Biochemist: The target is DNA polymerase III subunit chi from an Aquabacterium species: MNVIFHFNVPDKLGYALRLARKVHAGGHRAMIVGADADLDKLNRWLWEQDPNDFVPHVRVPRSGAVAPRLLPTPLWLGEAPAEAGCGLLLNLGDDMPTPLDRVARVNELVSTDPEDRSRARARWRRYEELGWSIQRHEVPS
The starting nanobody, numbered sequentially along the chain, is: EVQLVESGGGLVQAGESLRLSCAASGSIDGILMMGWYRQPPGKQREGVAAINLEDETFYAESVKGRFAISKANAKNTVYLQMNSLRPEDTAVYYCKVYQGTHYYWGQGTQVTVSS

The predicted pose of the binder on its target:
């Protein structure tokens, strides 16, 4: 179980999009976890921002049930972890992305905002208590 | 393997309309998204519009309000209605689908808009 904290992210949503595209280009499945308003923006931006690709994605409803024909979708957006396979989880939210039982890899995004950094320290401690391997990545510029 | 056939391109005058079609055949189960891209002369290919299984649509800013994407559910066909065409819309238009874990491209159809 593996978590990477990406620090000093100036634009979390833009960074999440770039990371999601990279994961998809590598042939991996991913889920972005975050607040409803952020997921609304990402849902639109994933269709609009890549001049070469519209990234296939699904917005997971609050019920947690995704229509069967959409289950193979490589990128899932939801307010909590859902059954997306053993791929990457990307957390935009303030809280631990729970449940973590089936999650092997998490990317935590931390902006330059002091309150966000404080919440991230709390999540860091919780990953330590769970015995996860924790890595730090400073986002350039 | 998915095969895509575009049609509907041609030469039109500025302000006129065209409707492009893209029919998918072959291994069409599991198509999650269909869309249109274009390559203007001397420029890189760019996204124009896309539609998913839930009929959610997305458009490039340059075509919003003028172009409309739709699909025929039973035919695995996607359409691009292009209204109020401008000379800068001149391009080869390509259909693209995502199926399984792969992207497939059509061969393209030429759209030329004269002033």
């Amino acid at each position: 179980m593996n978590v990477i904290f990406h620090f000093n992210v100036p634009d979390k949503l833009g960074y999440a999009l770039r990371l999601a595209r990279k994961v998809h280009a590598g042939g991996h499945r991913a889920m972005i976890v975050g607040a409803d308003a952020d997921l609304d923006k990402l849902n639109r931006w994933l269709w609009e921002q890549d001049p070469n690709d519209f990234v296939p994605h699904v917005r997971v409803p609050r019920s947690g049930a995704v229509a069967p024909r959409l289950l193979p979708t490589p990128l899932w957006l939801g307010e909590a972890p859902a059954e997306a396979g053993c791929g990457l989880l990307l957390n935009l939210g303030d809280d631990m992305p729970t449940p973590l039982d089936r999650v092997a890899r998490v990317n935590e995004l931390v902006s330059t905002d002091p309150e966000d950094r404080s919440r991230a320290r709390a999540r860091w401690r919780r990953y330590e208590e769970l015995g996860w391997s924790i890595q730090r990545h400073e986002v350039p510029s | 393997e998915v095969q895509l056939v575009e049609s509907g391109g041609g030469l039109v005058q500025a302000g006129e309309s065209l409707r492009l079609s893209c029919a998918a055949s072959g291994s069409i189960d599991g198509i999650l998204m269909m869309g249109w891209y274009r390559q203007p002369p001397g420029k890189q290919r760019e996204g124009v519009a896309a539609i998913n299984l839930e009929d959610e649509t997305f458009y490039a800013e340059s075509v919003k309000g003028r172009f409309a994407i739709s699909k025929a559910n039973a035919k695995n066909t996607v359409y691009l209605q292009m209204n109020s065409l401008r000379p800068e819309d001149t391009a080869v238009y390509y259909c693209k689908v995502y199926q399984g874990t792969h992207y497939y491209w059509g061969q393209g159809t030429q759209v030329t808009v004269s002033s």

Structural biologist: Every structure and every effect on binding here is a computed prediction, not a measurement.

Biochemist: The first candidate has phenylalanine in place of Leu32 and arginine in place of Met33, both in CDR1. How does it compare with the start, our initial reference?

Structural biologist: The pair is predicted to be damaging. In the reference, Leu32 rests against the target's Pro72, and Met33 against its Trp47 and Phe54. The candidate has no reliable placement. A charge may suit that aromatic patch poorly, but either edit could be responsible.

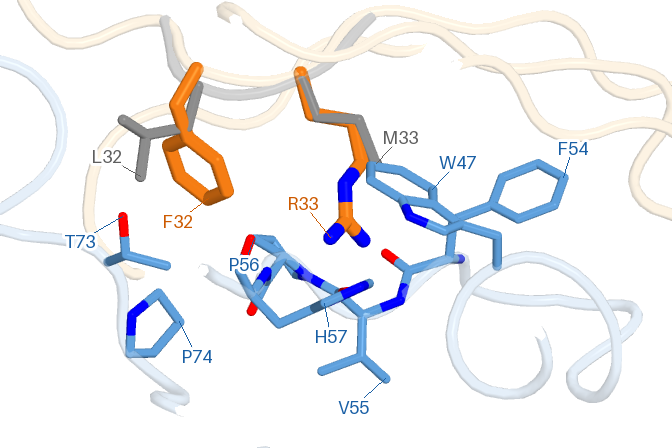
Phenylalanine at 32 and arginine at 33, laid onto the reference pose near target Trp47, Phe54 and Thr73, with old side chains gray, new ones orange and target residues blue. These views use one predicted model apiece and draw its polar contacts as dashes; some don't hold up in repeat predictions, and the text doesn't count them.

Biochemist: What about phenylalanine in place of Tyr59, in CDR2?

Structural biologist: Predicted binding is unchanged. The tyrosine only grazes the target's Glu48, and phenylalanine brushes that residue and Trp47. The hydroxyl seems to contribute little, and the reference stays.

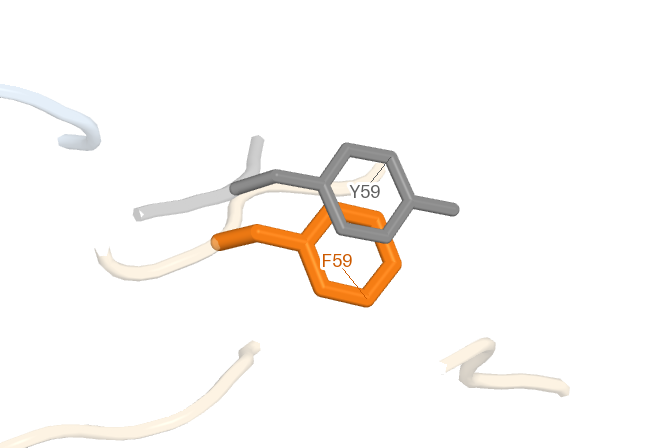
Phenylalanine in place of Tyr59, with no target residue close enough to draw.

Biochemist: And aspartate in place of Leu53 in CDR2, with leucine in place of Tyr98 in CDR3?

Structural biologist: That is expected to hurt. Leu53 lies against the target's helical Arg69 and Leu70, while Tyr98 covers its His24, Pro56 and Pro74. With both edited, the binding position becomes uncertain. One edit swaps a greasy side chain for a charge and the other removes a flat ring, so each is a plausible cause.

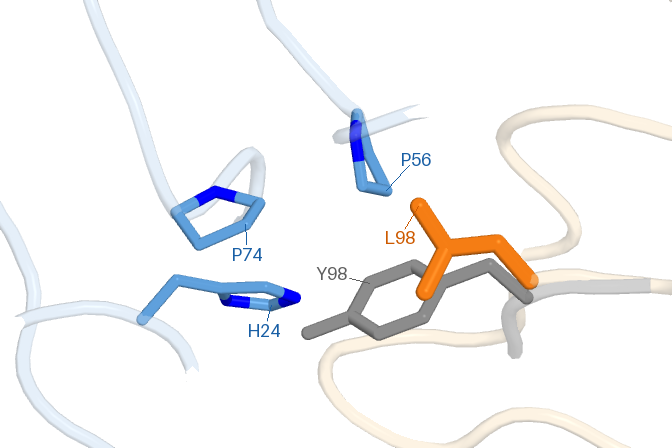
Leucine in place of Tyr98, laid onto the reference pose beside target His24, Pro56 and Pro74.

Biochemist: Suppose the only edit is phenylalanine in place of Tyr98.

Structural biologist: It is predicted to be tolerated, without displacing the reference. Phenylalanine meets the same His24, Pro56 and Pro74 on the target. Aromatic faces sit well against proline rings, and I infer that this contact needs no hydroxyl.

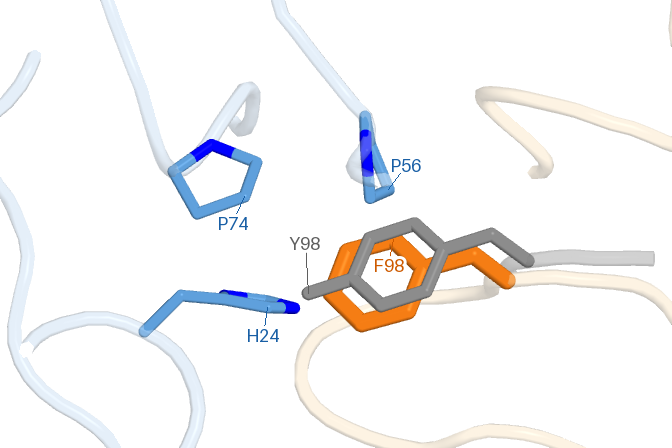
Phenylalanine in place of Tyr98, with target His24, Pro56 and Pro74.

Biochemist: How does tryptophan in place of Met33 fare, alongside lysine in place of Phe58 in CDR2?

Structural biologist: Predicted binding stays about level, so neither is kept. The new tryptophan holds on to the target's Trp47 and trades its Phe54 for Pro56. Lysine leans on that Trp47 as Phe58 does, and adds hydrogen bonds to the target's Asn43 and His57. Such bonds may barely repay the cost of shedding water, or the edits may offset each other.

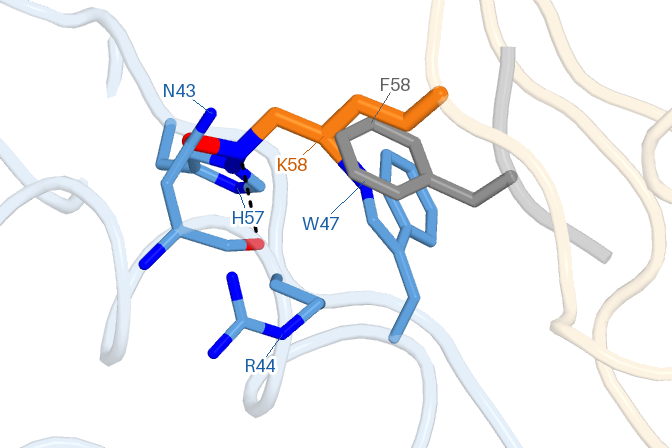
Lysine in place of Phe58, with target Asn43, Arg44, Trp47 and His57.

Biochemist: Next comes tryptophan in place of both Leu32 and the binder's Glu54, in CDR2.

Structural biologist: Predicted binding is reduced. Glu54 forms a salt bridge with the target's Arg69 and touches its Leu70, while Leu32 meets its Pro72. The candidate settles into no dependable arrangement. Tryptophan cannot replace the charge pairing, and the added bulk may crowd either site.

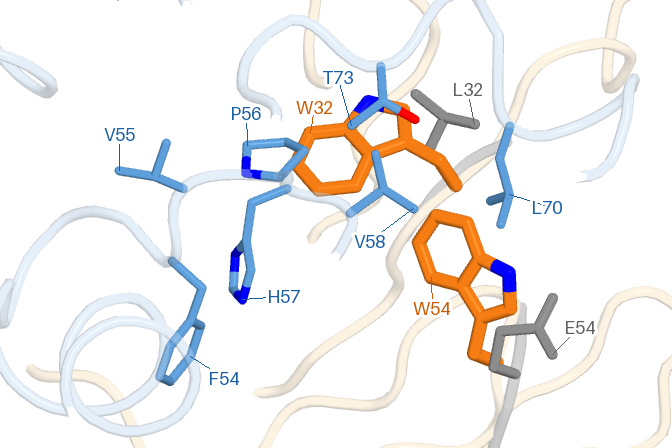
Tryptophans at 32 and 54, laid onto the reference pose near target Pro56, Val58, Leu70 and Thr73.

Biochemist: What happens with glycine in place of Ala50, in CDR2, and glutamate in place of Tyr98?

Structural biologist: Together they are predicted to be damaging, and the docking is unresolved. Glycine removes the methyl that touches the target's Trp47 and Phe54. Glutamate puts a charge where a ring covers the target's prolines. Both losses of nonpolar surface could matter.

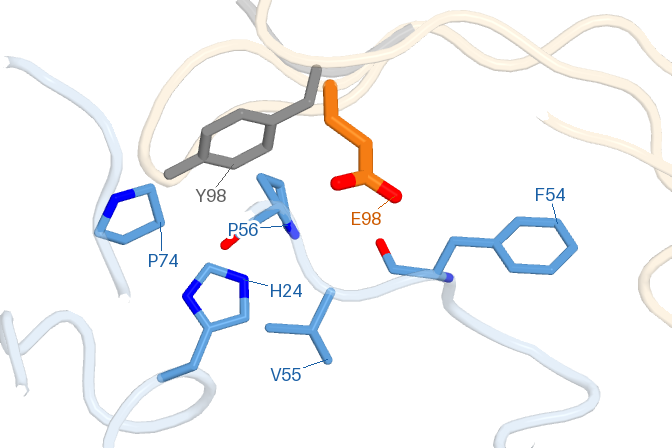
Glutamate in place of Tyr98, laid onto the reference pose near target His24, Pro56 and Pro74.

Biochemist: And leucine in place of Ala50, with tryptophan in place of the binder's Glu54?

Structural biologist: This too is expected to hurt, with no trustworthy pose to inspect. Leucine may be too large for alanine's spot against the target's Trp47 and Phe54. But the bridge to its Arg69 is again impossible, so I cannot conclude that position 50 must be small.

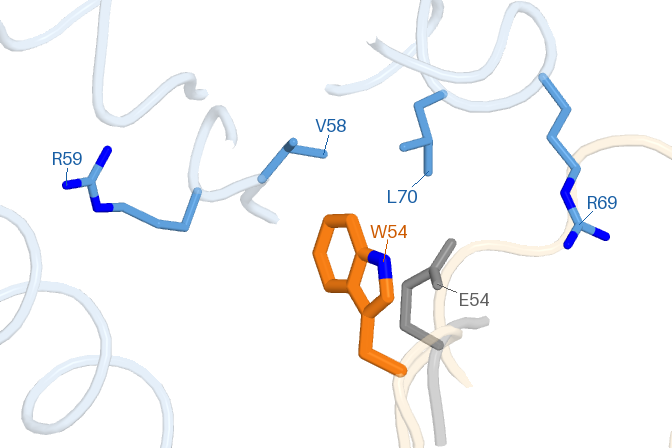
Tryptophan in place of binder Glu54, with target Val58, Arg59, Arg69 and Leu70.

Biochemist: What about aspartate in place of the binder's Glu54, plus glycine in place of Phe58?

Structural biologist: Predicted binding is greatly improved, and this becomes the reference. Aspartate keeps the bridge to the target's Arg69 but gives up Leu70. Glycine only skims the target's Trp47 and Phe54, whereas phenylalanine presses against that Trp47.

Elsewhere, the binder's Leu32 gains the target's Leu70, Met33 gains its Val55, and framework Tyr37 forms a hydrogen bond to its Asp53. The binder's Tyr103 loses a hydrogen bond to the backbone of target Phe54. Removing the ring may let the nanobody seat itself differently, though the edits are not separated here.

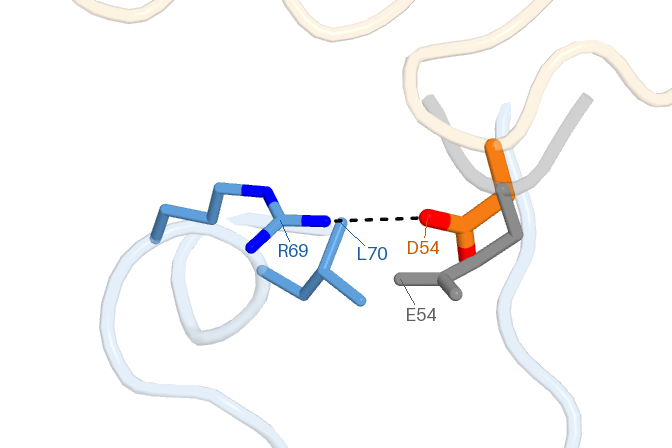
Aspartate in place of binder Glu54, with target Arg69 and Leu70.

Biochemist: From there, take glutamate in place of Asp54 and valine in place of Gly58.

Structural biologist: That is predicted to be severely damaging. The reference has the aspartate paired with target Arg69 and the glycine close to target Trp47, but the candidate cannot be placed with any certainty. Glutamate forms that bridge in the starting design, so I suspect valine. Size alone is no explanation, since phenylalanine and lysine both allow a pose. Branching next to the backbone might be the difficulty.

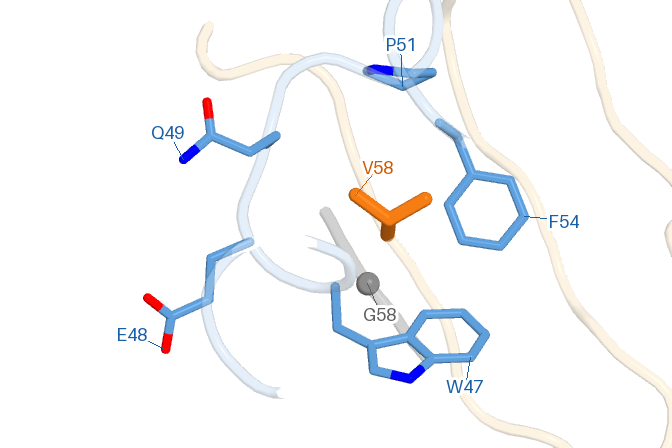
Valine in place of Gly58, with target Trp47, Glu48, Pro51 and Phe54.

Biochemist: How about leucine in place of Met33, with glutamate in place of Asp54?

Structural biologist: This pair is predicted to be advantageous, and both edits enter the reference. Leucine retains methionine's contacts with the target's Trp47, Phe54 and Pro56, dropping Val55. The longer glutamate keeps the Arg69 bridge and also reaches the target's Ala67 and Leu70. A less flexible hydrophobe or that extra reach could explain it. Since glutamate is accommodated here, suspicion grows on Val58 in the previous candidate, and Gly58 looks the likelier source of the large predicted gain.

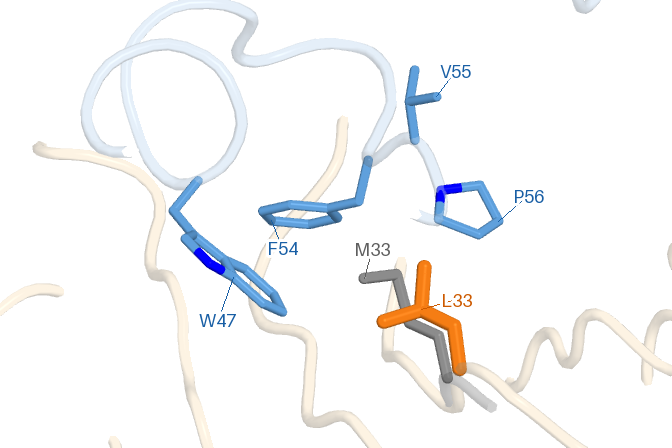
Leucine in place of Met33, with target Trp47, Phe54, Val55 and Pro56.

Biochemist: Now arginine in place of Tyr59, and phenylalanine in place of Tyr103 in CDR3?

Structural biologist: Predicted binding is reduced. Position 59 stays marginal to the target's Trp47, Glu48 and Phe54 with either side chain. Tyr103 hydrogen-bonds to the target's His24 and rests against it and Pro56, whereas phenylalanine keeps no consistent contact. The hydroxyl may anchor that ring, although arginine could share the blame.

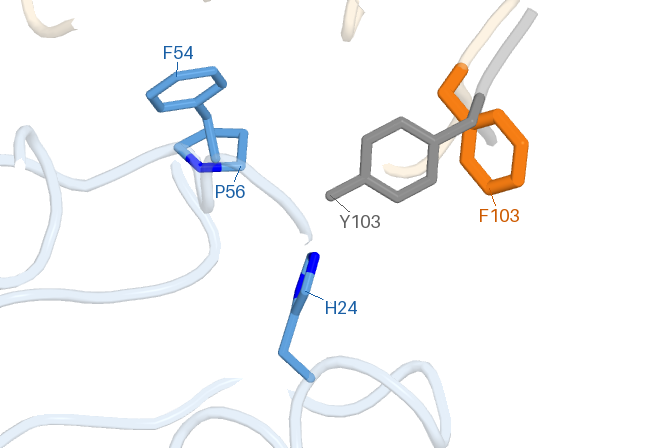
Phenylalanine in place of Tyr103, with target His24, Phe54 and Pro56.

Biochemist: What does valine in place of Leu53 do alone?

Structural biologist: It is expected to help, and it joins the reference. Both residues nestle against the target's Arg69 and Leu70, and both hydrogen-bond to Arg69 through their backbone. The contacts therefore do not explain the gain.

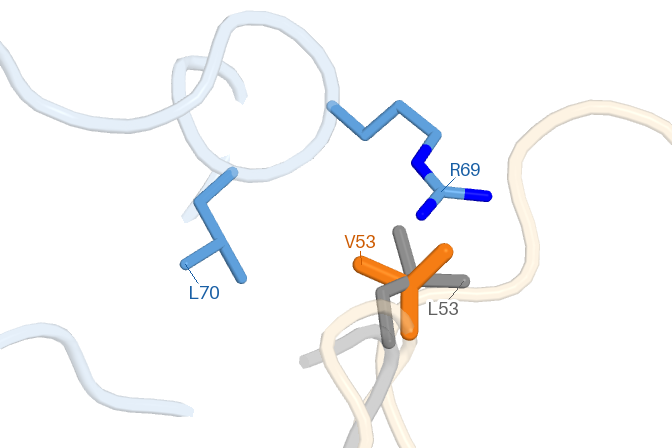
Valine in place of Leu53, with target Arg69 and Leu70.

Biochemist: And tryptophan in place of the binder's Glu54, with leucine in place of its Glu56, also in CDR2?

Structural biologist: Predicted binding is sharply reduced. Tryptophan touches the target's Val58 and Leu70, but the contact with Ala67 and the bridge to Arg69 are gone. Neighbouring Val53 also loses its hydrogen bond and its hold on that helix. Leucine meets the target's Trp47 much as Glu56 does. New contacts from Leu32 to target Thr73 and Ala50 to target Trp47 evidently do not compensate. Every candidate with Trp54 is predicted to be worse, which implicates it, though it always comes with another edit.

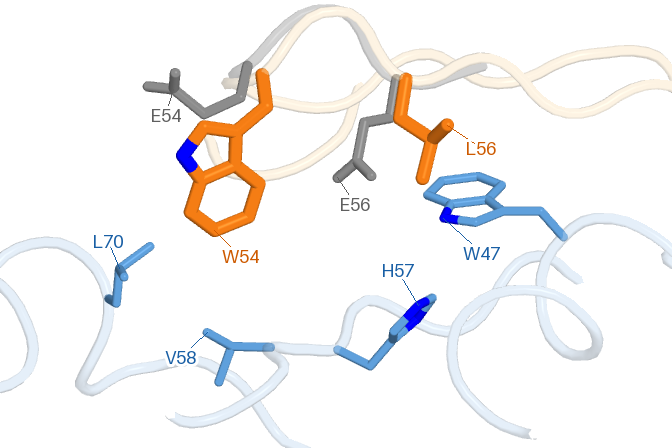
Tryptophan at 54 and leucine at 56, with the old binder laid onto the new pose near target Trp47, His57, Val58 and Leu70.

Biochemist: What about alanine in place of Val53?

Structural biologist: It is predicted to be tolerated, and valine stays. Alanine makes only glancing contact with the target's Arg69 and Leu70, without the backbone hydrogen bond. The contacts do not explain why this costs so little, but bulk seems unnecessary here.

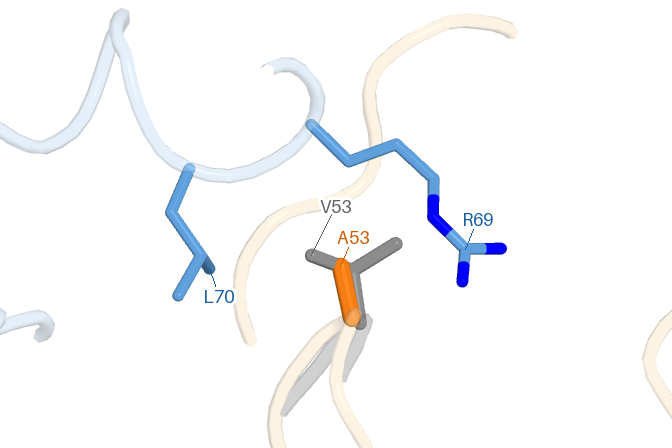
Alanine in place of Val53, with target Arg69 and Leu70.

Biochemist: Which design comes out best overall?

Structural biologist: The one carrying Leu33, Val53 and Gly58, with position 54 back at glutamate. Its predicted binding is greatly improved over the start, and its interface is modelled with confidence. Its sequence is: EVQLVESGGGLVQAGESLRLSCAASGSIDGILLMGWYRQPPGKQREGVAAINVEDETGYAESVKGRFAISKANAKNTVYLQMNSLRPEDTAVYYCKVYQGTHYYWGQGTQVTVSS

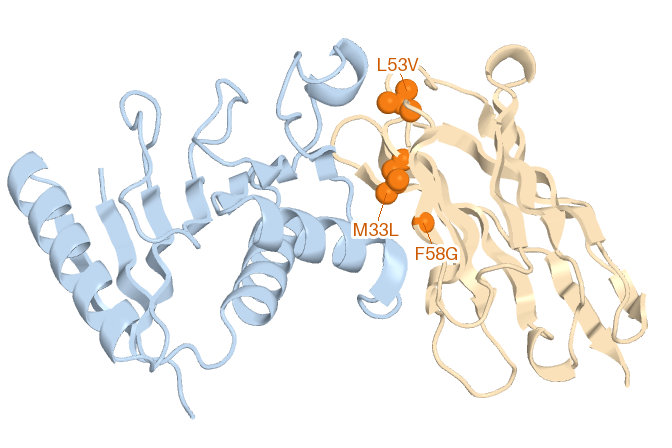
The final complex, with the target pale blue, the binder pale orange and side chains that differ from the start as orange spheres.

Biochemist: So what does this target want from a binder?

Structural biologist: The predictions favor nonpolar cover for its Trp47, Phe54 and prolines, supplied by the binder's Leu32, Leu33, Ala50 and a ring at 98, either tyrosine or phenylalanine. Glycine is favored at 58. At the target's Arg69 and Leu70, they favor a compact hydrophobe at binder position 53 and an acid at 54.

Polar partners complete the modelled interface. The binder's Tyr103 bonds to target His24, its Tyr37 and Lys96 engage target Asp53, and its Lys64 pairs with target Glu48, though those last three binder residues are never varied.

The predictions argue against tryptophan at 54, valine at 58, losing the hydroxyl at 103 or the ring at 98, larger aromatics at 32, and charges at 33 or 53. Each of those warnings rests on paired edits, so treat them as inferences.